# Reshaping a minibinder against a YlxR family protein

Target, a YlxR family protein from Microbacterium: MEPVRTCVGCRTRAPRTALIRVVSRGLELVIDERKAAPGRGAWLHPSRECAENALRRRAFGRALRVSGPLDTQTFEEWLNGYGNKVNGSK

Starting design, a 75-residue minibinder: QKYNLSPEEIIKIIDKYANYMDPGDAIDLRRKATEASRNDAEAEALFRDIADDVAGGDEELAEKYYNEIISYALQ

Backbone model:
């Protein structure tokens, strides 16, 4: 059976292959492109809506079990570049 | 004890949810099975960790899974 994960943005289950994995490096939120980094991960549909929902709800800290503020700047820069790279809409 | 579960029975609960969590998380949970079998507070903490891992960081889903696991553990 294919592994499934819960998207932290929309809170629905999806196949692991349909999601991206996000981890903390130090207190910095970063994309784990290979889905192989050790430690806890948060899973997310690769969409602006899910990314923005997760940021708004501060869902990454709970998913990663990080106490204190996460630095989301690198993730937000990825999100803006992701939108520019793959997107004509936003 | 409120939960009369052997370590092996606790591992079966963890493995019921293993397809929904990263493999390293399941390994970490299994290491706690012996202590959880001996201590209700440790059992409840482990059940909450399972629920949190399955829920992917969502508090409402985690509470639902926690209640499911508690119901199963009390049978």
């Amino acid at each position: 059976m294919e592994p499934v994960r819960t998207c932290v943005g929309c809170r629905t289950r999806a196949p692991r292959t349909a999601l991206i994995r996000v981890v903390s490096r130090g207190l910095e939120l970063v994309i784990d492109e290979r889905k192989a980094a050790p430690g806890r991960g948060a899973w997310l549909h690769p969409s602006r809506e899910c990314a923005e929902n997760a940021l708004r709800r501060r869902a990454f800290g709970r998913a990663l079990r990080v106490s204190g503020p996460l630095d989301t700047q690198t993730f937000e820069e990825w999100l803006n570049g992701y939108g520019n790279k793959v997107n004509g809409s936003k | 004890q409120k939960y009369n579960l052997s370590p092996e029975e606790i591992i079966k609960i963890i493995d019921k949810y293993a397809n929904y969590m990263d493999p390293g998380d399941a390994i970490d949970l299994r290491r706690k099975a012996t202590e959880a079998s001996r201590n209700d507070a440790e059992a409840e903490a482990l059940f909450r960790d399972i629920a949190d891992d399955v829920a992917g960081g969502d508090e409402e889903l985690a509470e639902k899974y926690y209640n499911e696991i508690i119901s199963y553990a009390l049978q």

The site is rich in arginine. The target's strands contribute Arg5, Arg11, Arg13 and Arg21, along with Val4, Thr6 and Trp43, while a helix supplies Arg16 and loops supply Arg40, Gly41 and Arg65. The binder meets this surface with the loop leading into helix 2, and with a stretch running from helix 3 into helix 4.

Each trial alters the best design so far, the incumbent. All structures and outcomes here are computed, and none has been checked by experiment.

## Trial 1

The change is aspartate 25 to tyrosine, in helix 2, where the aspartate forms a salt bridge with target Arg40. The variant is predicted to bind far worse. It cannot be placed reliably on the target, so there are no contacts to explain the loss.

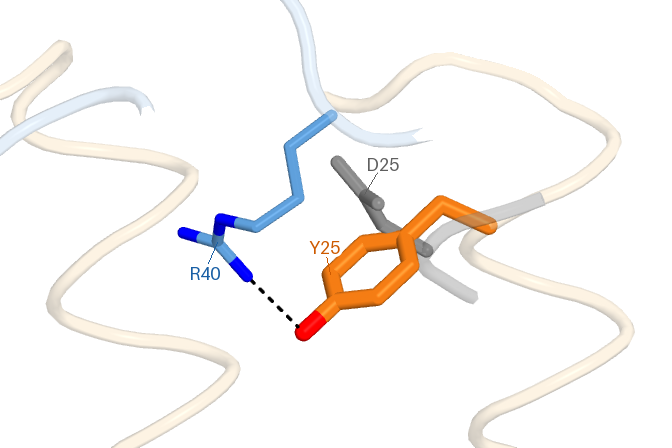
Aspartate 25 to tyrosine beside target Arg40, with the old side chain gray, the new one orange and the target blue. These views use one predicted model apiece and draw its polar contacts as dashes; the description keeps to bonds found in a majority of the models.

## Trial 2

Methionine 21 to glutamine alters a loop residue whose backbone hydrogen-bonds to target Arg5. This is expected to hurt badly, and the binding arrangement becomes uncertain. Glutamine offers the same backbone, so the methionine side chain may help shape the loop.

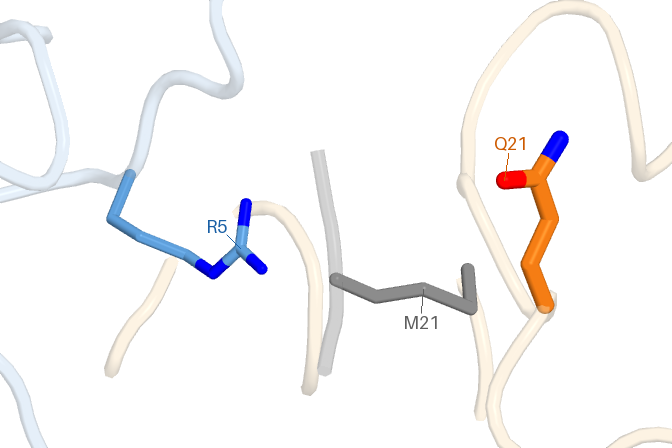
Methionine 21 to glutamine near target Arg5, overlaid on the incumbent's pose.

## Trial 3

Aspartate 22 to phenylalanine comes with leucine 61 to phenylalanine. The loop aspartate pairs with target Arg5 and Arg21 and both hydrogen-bonds to and rests against Trp43; the leucine, in helix 4, grazes target Thr6 and Arg11. The pair is computed to be strongly unfavorable. No dependable complex emerges. Removing a carboxylate from among arginines is a plausible cause, though neither change is isolated.

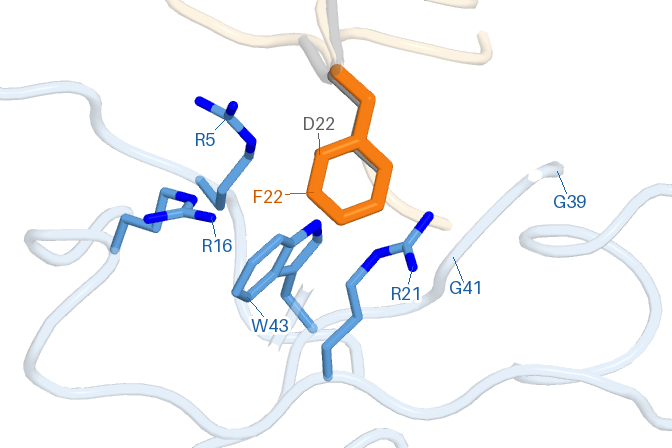
Aspartate 22 to phenylalanine among target Arg5, Arg21 and Trp43, overlaid on the incumbent's pose.

## Trial 4

Tyrosine 20 to histidine replaces a ring in the binder's loop that lies against target Val4 and Arg13. The design is predicted to bind worse. Its placement is unresolved, but the smaller ring may give up packing without attracting the arginine in return.

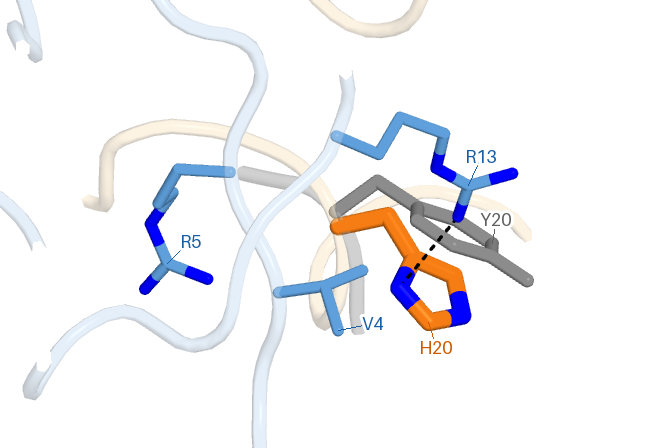
Tyrosine 20 to histidine beside target Val4, Arg5 and Arg13.

## Trial 5

Helix 3 takes aspartate 53 to tryptophan and alanine 55 to tyrosine. The aspartate bridges target Arg40 and Arg65, and the alanine just reaches target Thr6. Together they are expected to hurt severely. With no trustworthy structure, lost charge pairing and added bulk both remain possible causes.

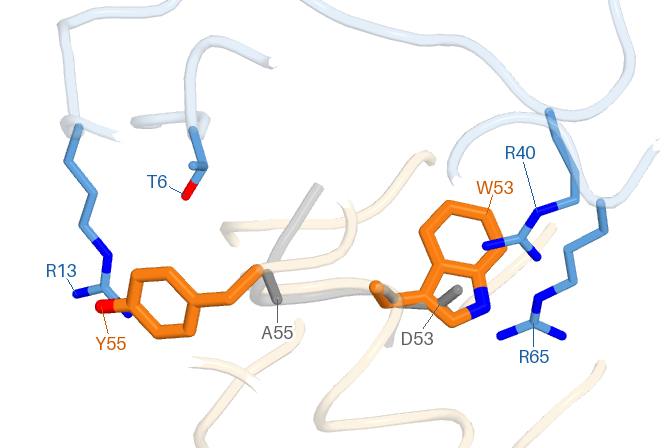
Aspartate 53 to tryptophan and alanine 55 to tyrosine near target Thr6, Arg40 and Arg65, overlaid on the incumbent's pose.

## Trial 6

Alanine 55 to glycine removes a methyl group at the end of helix 3, in light contact with target Thr6. The variant is predicted to bind better and replaces the starting design as incumbent. Glycine touches that threonine just as lightly, so the contacts do not explain the gain; extra backbone freedom might.

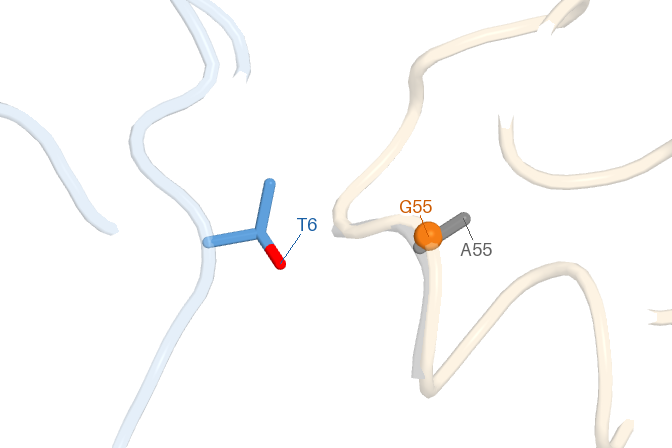
Alanine 55 to glycine next to target Thr6.

## Trial 7

This trial combines asparagine 19 to methionine, aspartate 25 to threonine, glycine 55 to proline and leucine 61 to phenylalanine. The loop asparagine rests on target Met1 and hydrogen-bonds with Glu2, Val4 and Arg5. The others meet target Arg40, Thr6 and Arg11, respectively.

The set is computed to be highly unfavorable. The binder shifts: its Met19 lacks the asparagine's hydrogen bonds, Thr25 only leans on target Arg40, and its Phe61 finds no lasting partner. Proline may also strain the end of helix 3, but the blame cannot be divided.

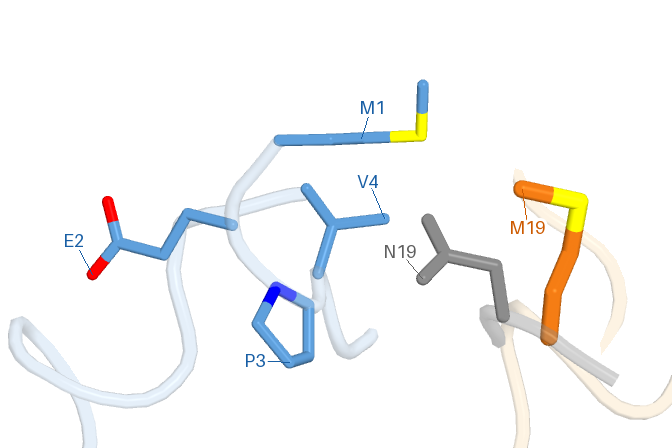
Asparagine 19 to methionine alongside target Met1, Glu2, Pro3 and Val4.

## Trial 8

Tyrosine 20 to glutamate is paired with aspartate 52 to glutamate. The tyrosine lies against target Val4 and Arg13, while the aspartate, in helix 3, now only brushes target Arg65. The combination is expected to help, and both changes are kept.

Binder Glu20 stays against target Val4 and adds a salt bridge and a backbone hydrogen bond to Arg13, while binder Glu52 pairs with target Arg62. Nearby, binder Asp22 trades its salt bridge to target Arg5 for a hydrogen bond to the Gly41 backbone. Better charge pairing by either glutamate could account for the gain.

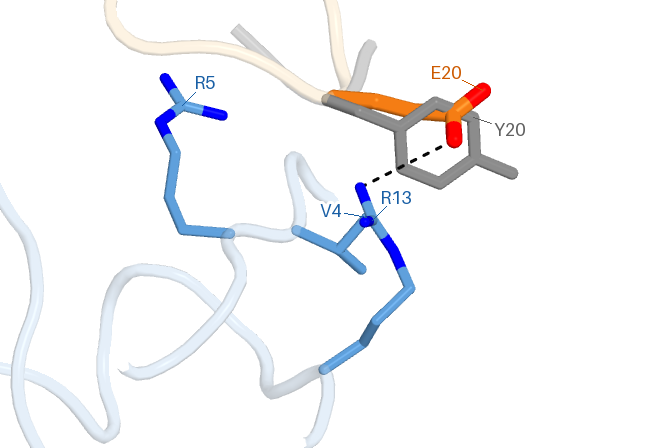
Tyrosine 20 to glutamate beside target Val4, Arg5 and Arg13.

## Trial 9

Glutamate 20 to phenylalanine and aspartate 49 to alanine replace a loop acid paired with target Arg13 and a helix 3 acid paired with target Arg65. This design is predicted to bind worse. The new ring sits against target Val4 and Arg13, and the alanine makes no lasting contact. Packing apparently fails to repay the lost salt bridges.

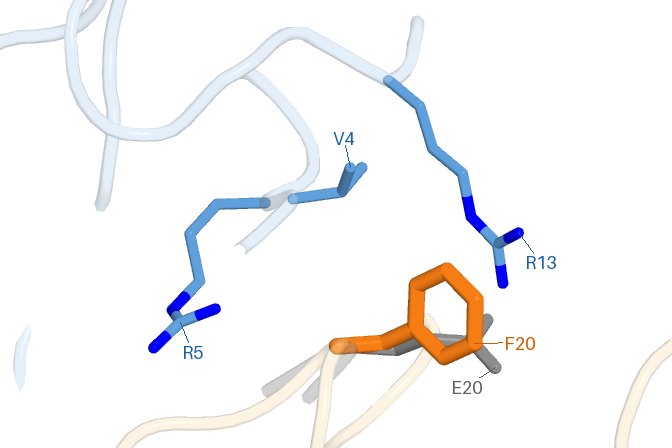
Glutamate 20 to phenylalanine beside target Val4, Arg5 and Arg13.

## Trial 10

The changes are glutamate 9 to serine, proline 23 to aspartate, glutamate 52 to aspartate and valine 54 to isoleucine. Position 9, in helix 1, has no steady partner, and the proline, opening helix 2, grazes target Arg5. Binder Glu52 pairs with target Arg62, and the valine backbone hydrogen-bonds to target Arg13.

Computed to be favorable, the set becomes the incumbent. Binder Asp23 forms salt bridges with target Arg5 and Arg16, the restored aspartate lets go of target Arg62, and the isoleucine backbone bonds to target Thr6. The new acid at 23 is the likeliest contributor, though it is not tested alone.

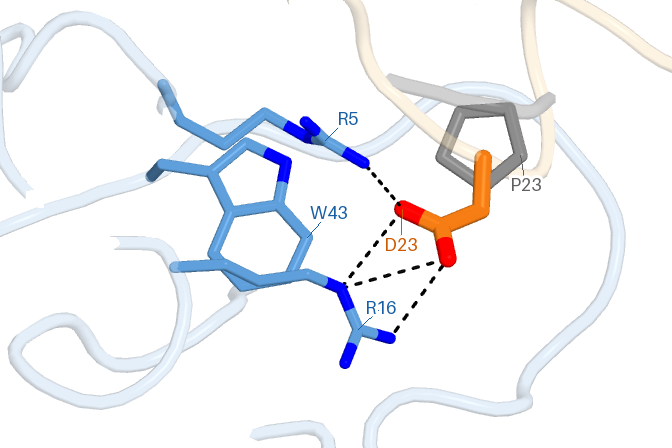
Proline 23 to aspartate near target Arg5, Arg16 and Trp43.

## Trial 11

Glutamate 20 to tyrosine, aspartate 25 to valine and aspartate 49 to tyrosine replace the partners of target Arg13, Arg40 and Arg65. Glycine 57 to glutamine alters a loop residue skimming target Arg11. The group is expected to hurt.

Binder Tyr20 lies against target Met1 and Val4, the valine and the other tyrosine against target Arg40, and the glutamine against target Arg62. Backbone hydrogen bonds to target Gly39 appear, but the one to Thr6 goes. The lost polar contacts probably outweigh these additions.

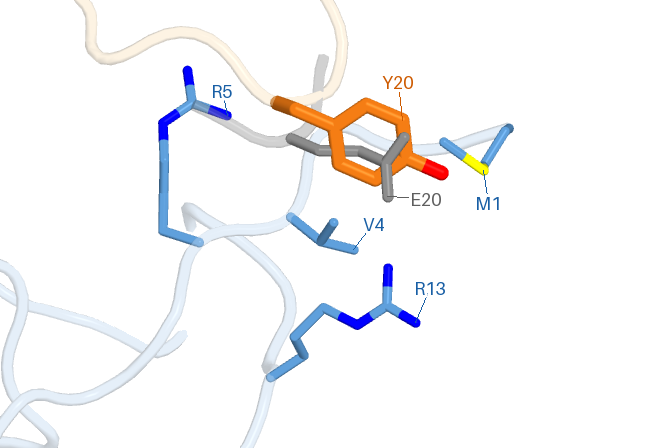
Glutamate 20 to tyrosine near target Met1, Val4 and Arg13.

## Trial 12

Aspartate 22 to leucine joins aspartate 49 to tryptophan, aspartate 52 to tryptophan and isoleucine 54 to tyrosine. Binder Asp22 holds target Arg21, Gly41 and Trp43; the other aspartates meet target Arg65, and the isoleucine backbone meets Thr6. The variant is predicted to bind much worse and has no well-defined position. Swapping acids for bulky, largely nonpolar groups probably suits this basic surface poorly.

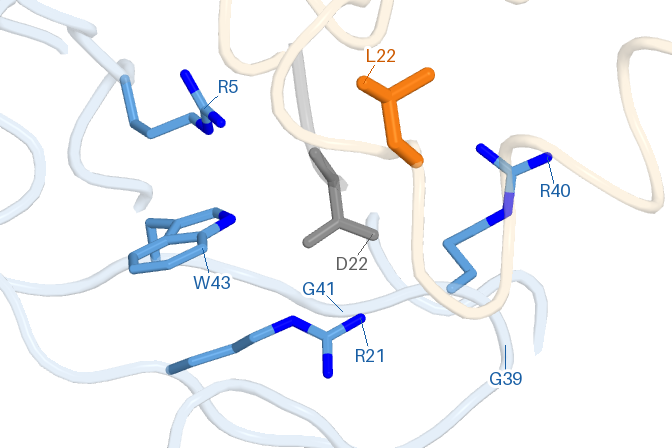
Aspartate 22 to leucine among target Arg21, Gly41 and Trp43, overlaid on the incumbent's pose.

## Trial 13

Aspartate 22 to serine again alters the partner of target Arg21, Gly41 and Trp43, while glycine 24 to serine enlarges a helix 2 residue brushing target Arg21 and Gly39. The result is computed to be very unfavorable, with no clear binding mode. A hydroxyl cannot form the aspartate's salt bridge, and a side chain at 24 may crowd the target.

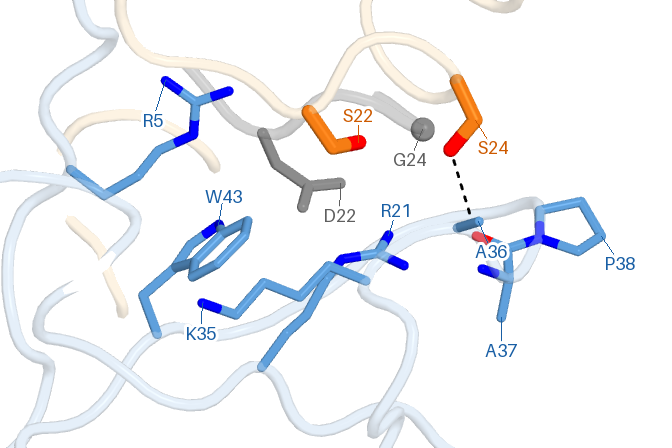
Aspartate 22 to serine and glycine 24 to serine near target Arg5, Arg21 and Trp43.

## Trial 14

Here aspartate 22 to glutamate accompanies aspartate 23 to glutamine, glycine 24 to leucine and aspartate 49 to glutamine. Between them, the aspartates pair with target Arg21, Arg5, Arg16 and Arg65, and the glycine sits close to target Gly39. These changes are expected to hurt greatly. The complex is too uncertain to separate the effects of lost charge and larger side chains.

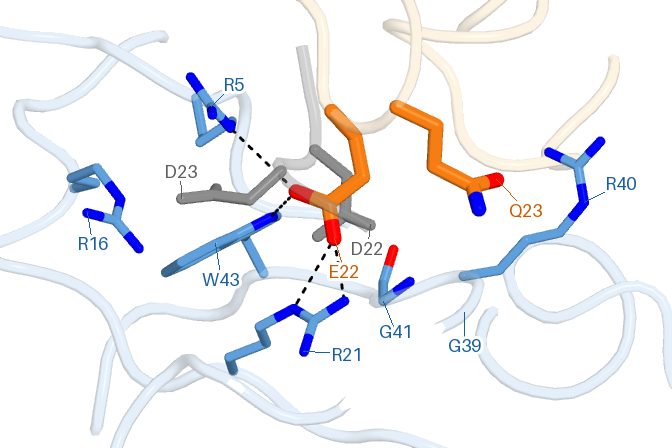
Aspartate 22 to glutamate and aspartate 23 to glutamine among target Arg5, Arg16, Arg21 and Trp43.

## Trial 15

Aspartate 25 to phenylalanine replaces the helix 2 acid paired with target Arg40. The design is predicted to bind better and takes over as incumbent.

The ring lies against target Arg40, which gains a salt bridge from binder Asp49. The arginine thus seems to get a packing surface while still having an acidic partner. Why the similar tyrosine fares so poorly in trial 1 is unclear, since both its hydroxyl and the surrounding binder sequence differ.

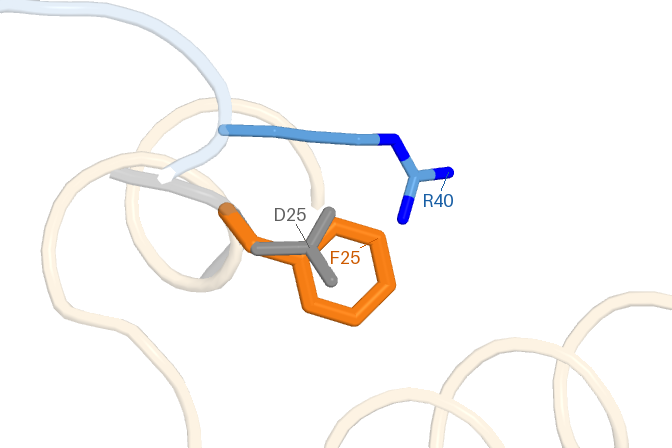
Aspartate 25 to phenylalanine beside target Arg40.

## Trial 16

This trial brings together aspartate 23 to glutamine, glycine 55 to serine, glutamate 59 to aspartate and tyrosine 65 to isoleucine. Binder Asp23 bridges target Arg5 and Arg16, and the glycine grazes target Thr6. In helix 4, the glutamate has no regular partner and the tyrosine hydrogen-bonds to target Arg13.

The combination is computed to be strongly unfavorable. The glutamine keeps only glancing contacts and the isoleucine loses the tyrosine's hydrogen bond. Those losses likely outweigh a new salt bridge from binder Asp59 to target Arg62.

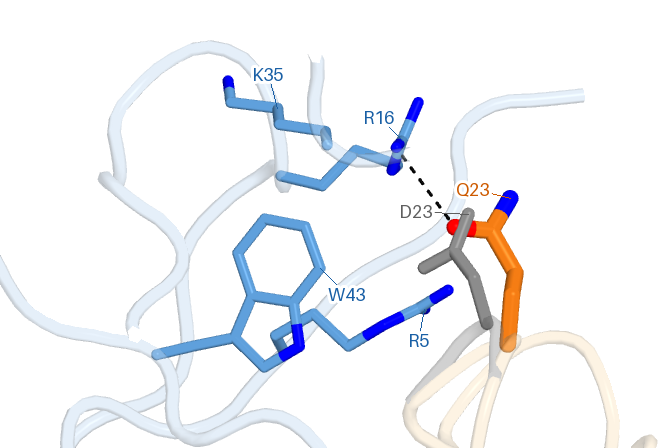
Aspartate 23 to glutamine near target Arg5, Arg16, Lys35 and Trp43.

## Trial 17

Aspartate 22 to glutamate lengthens the acid held by target Arg21, Gly41 and Trp43, and leucine 61 to arginine replaces a side chain now resting on target Arg13. The variant is predicted to bind far worse, and its position is in doubt. The longer acid may overshoot its partners, or the new arginine may repel the target's.

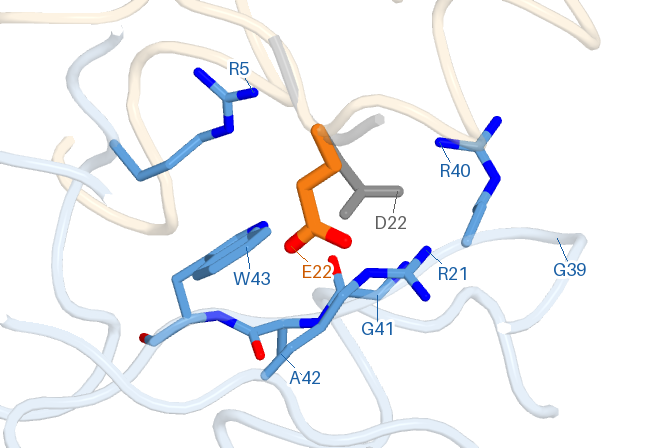
Aspartate 22 to glutamate among target Arg21, Gly41 and Trp43, overlaid on the incumbent's pose.

## Trial 18

Aspartate 22 to alanine removes the carboxylate that pairs with target Arg21 and hydrogen-bonds to Trp43 and the Gly41 backbone. On its own, this is expected to hurt severely. No credible complex remains, which suggests that this carboxylate anchors the loop.

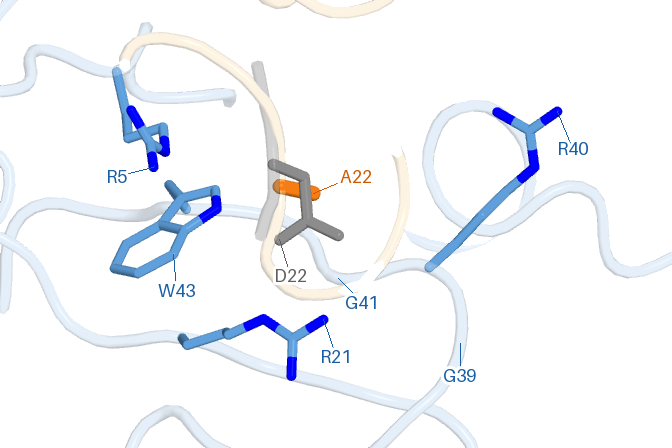
Aspartate 22 to alanine among target Arg21, Gly41 and Trp43, overlaid on the incumbent's pose.

## The final design

The best design is the incumbent from trial 15: QKYNLSPESIIKIIDKYANEMDDGFAIDLRRKATEASRNDAEAEALFRDIADDIGGGDEELAEKYYNEIISYALQ

It is predicted to bind far better than the start, with a confidently modelled interface. It carries glutamate 9 to serine, tyrosine 20 to glutamate, proline 23 to aspartate, aspartate 25 to phenylalanine, valine 54 to isoleucine and alanine 55 to glycine.

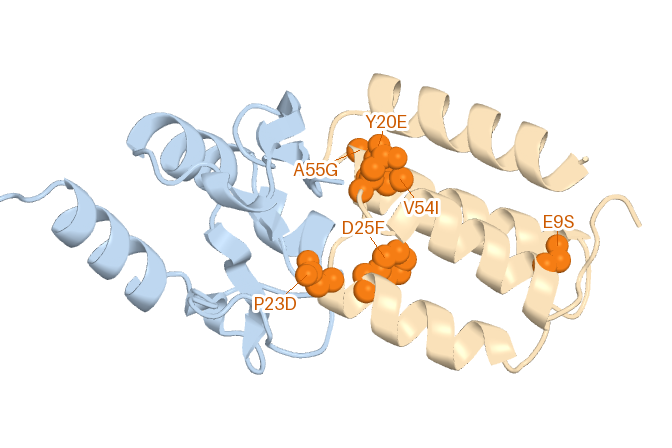
The final complex, with the target pale blue, the binder pale orange and side chains that differ from the start as orange spheres.

## What this target wants

The predictions favor acids placed precisely against the target's arginines. The clearest case is binder Asp22, set against target Arg21, Gly41 and Trp43. Binder Glu20 pairs with target Arg13, binder Asp23 with target Arg5 and Arg16, and binder Asp49 with target Arg40 and Arg65, though support for these comes from combined changes.

They also favor phenylalanine at binder position 25, against target Arg40 with an acid nearby, along with methionine at 21 and glycine at 55. Backbone hydrogen bonds from binder positions 19, 21 and 54 hold the target strand from Val4 to Thr6, while binder Leu61 and Tyr65 meet target Arg13.

The predictions argue against replacing binder Asp22: every variant lacking it fares far worse, including those with glutamate. They also disfavor removing several acids at once or loading the contact face of helix 3 with large aromatics.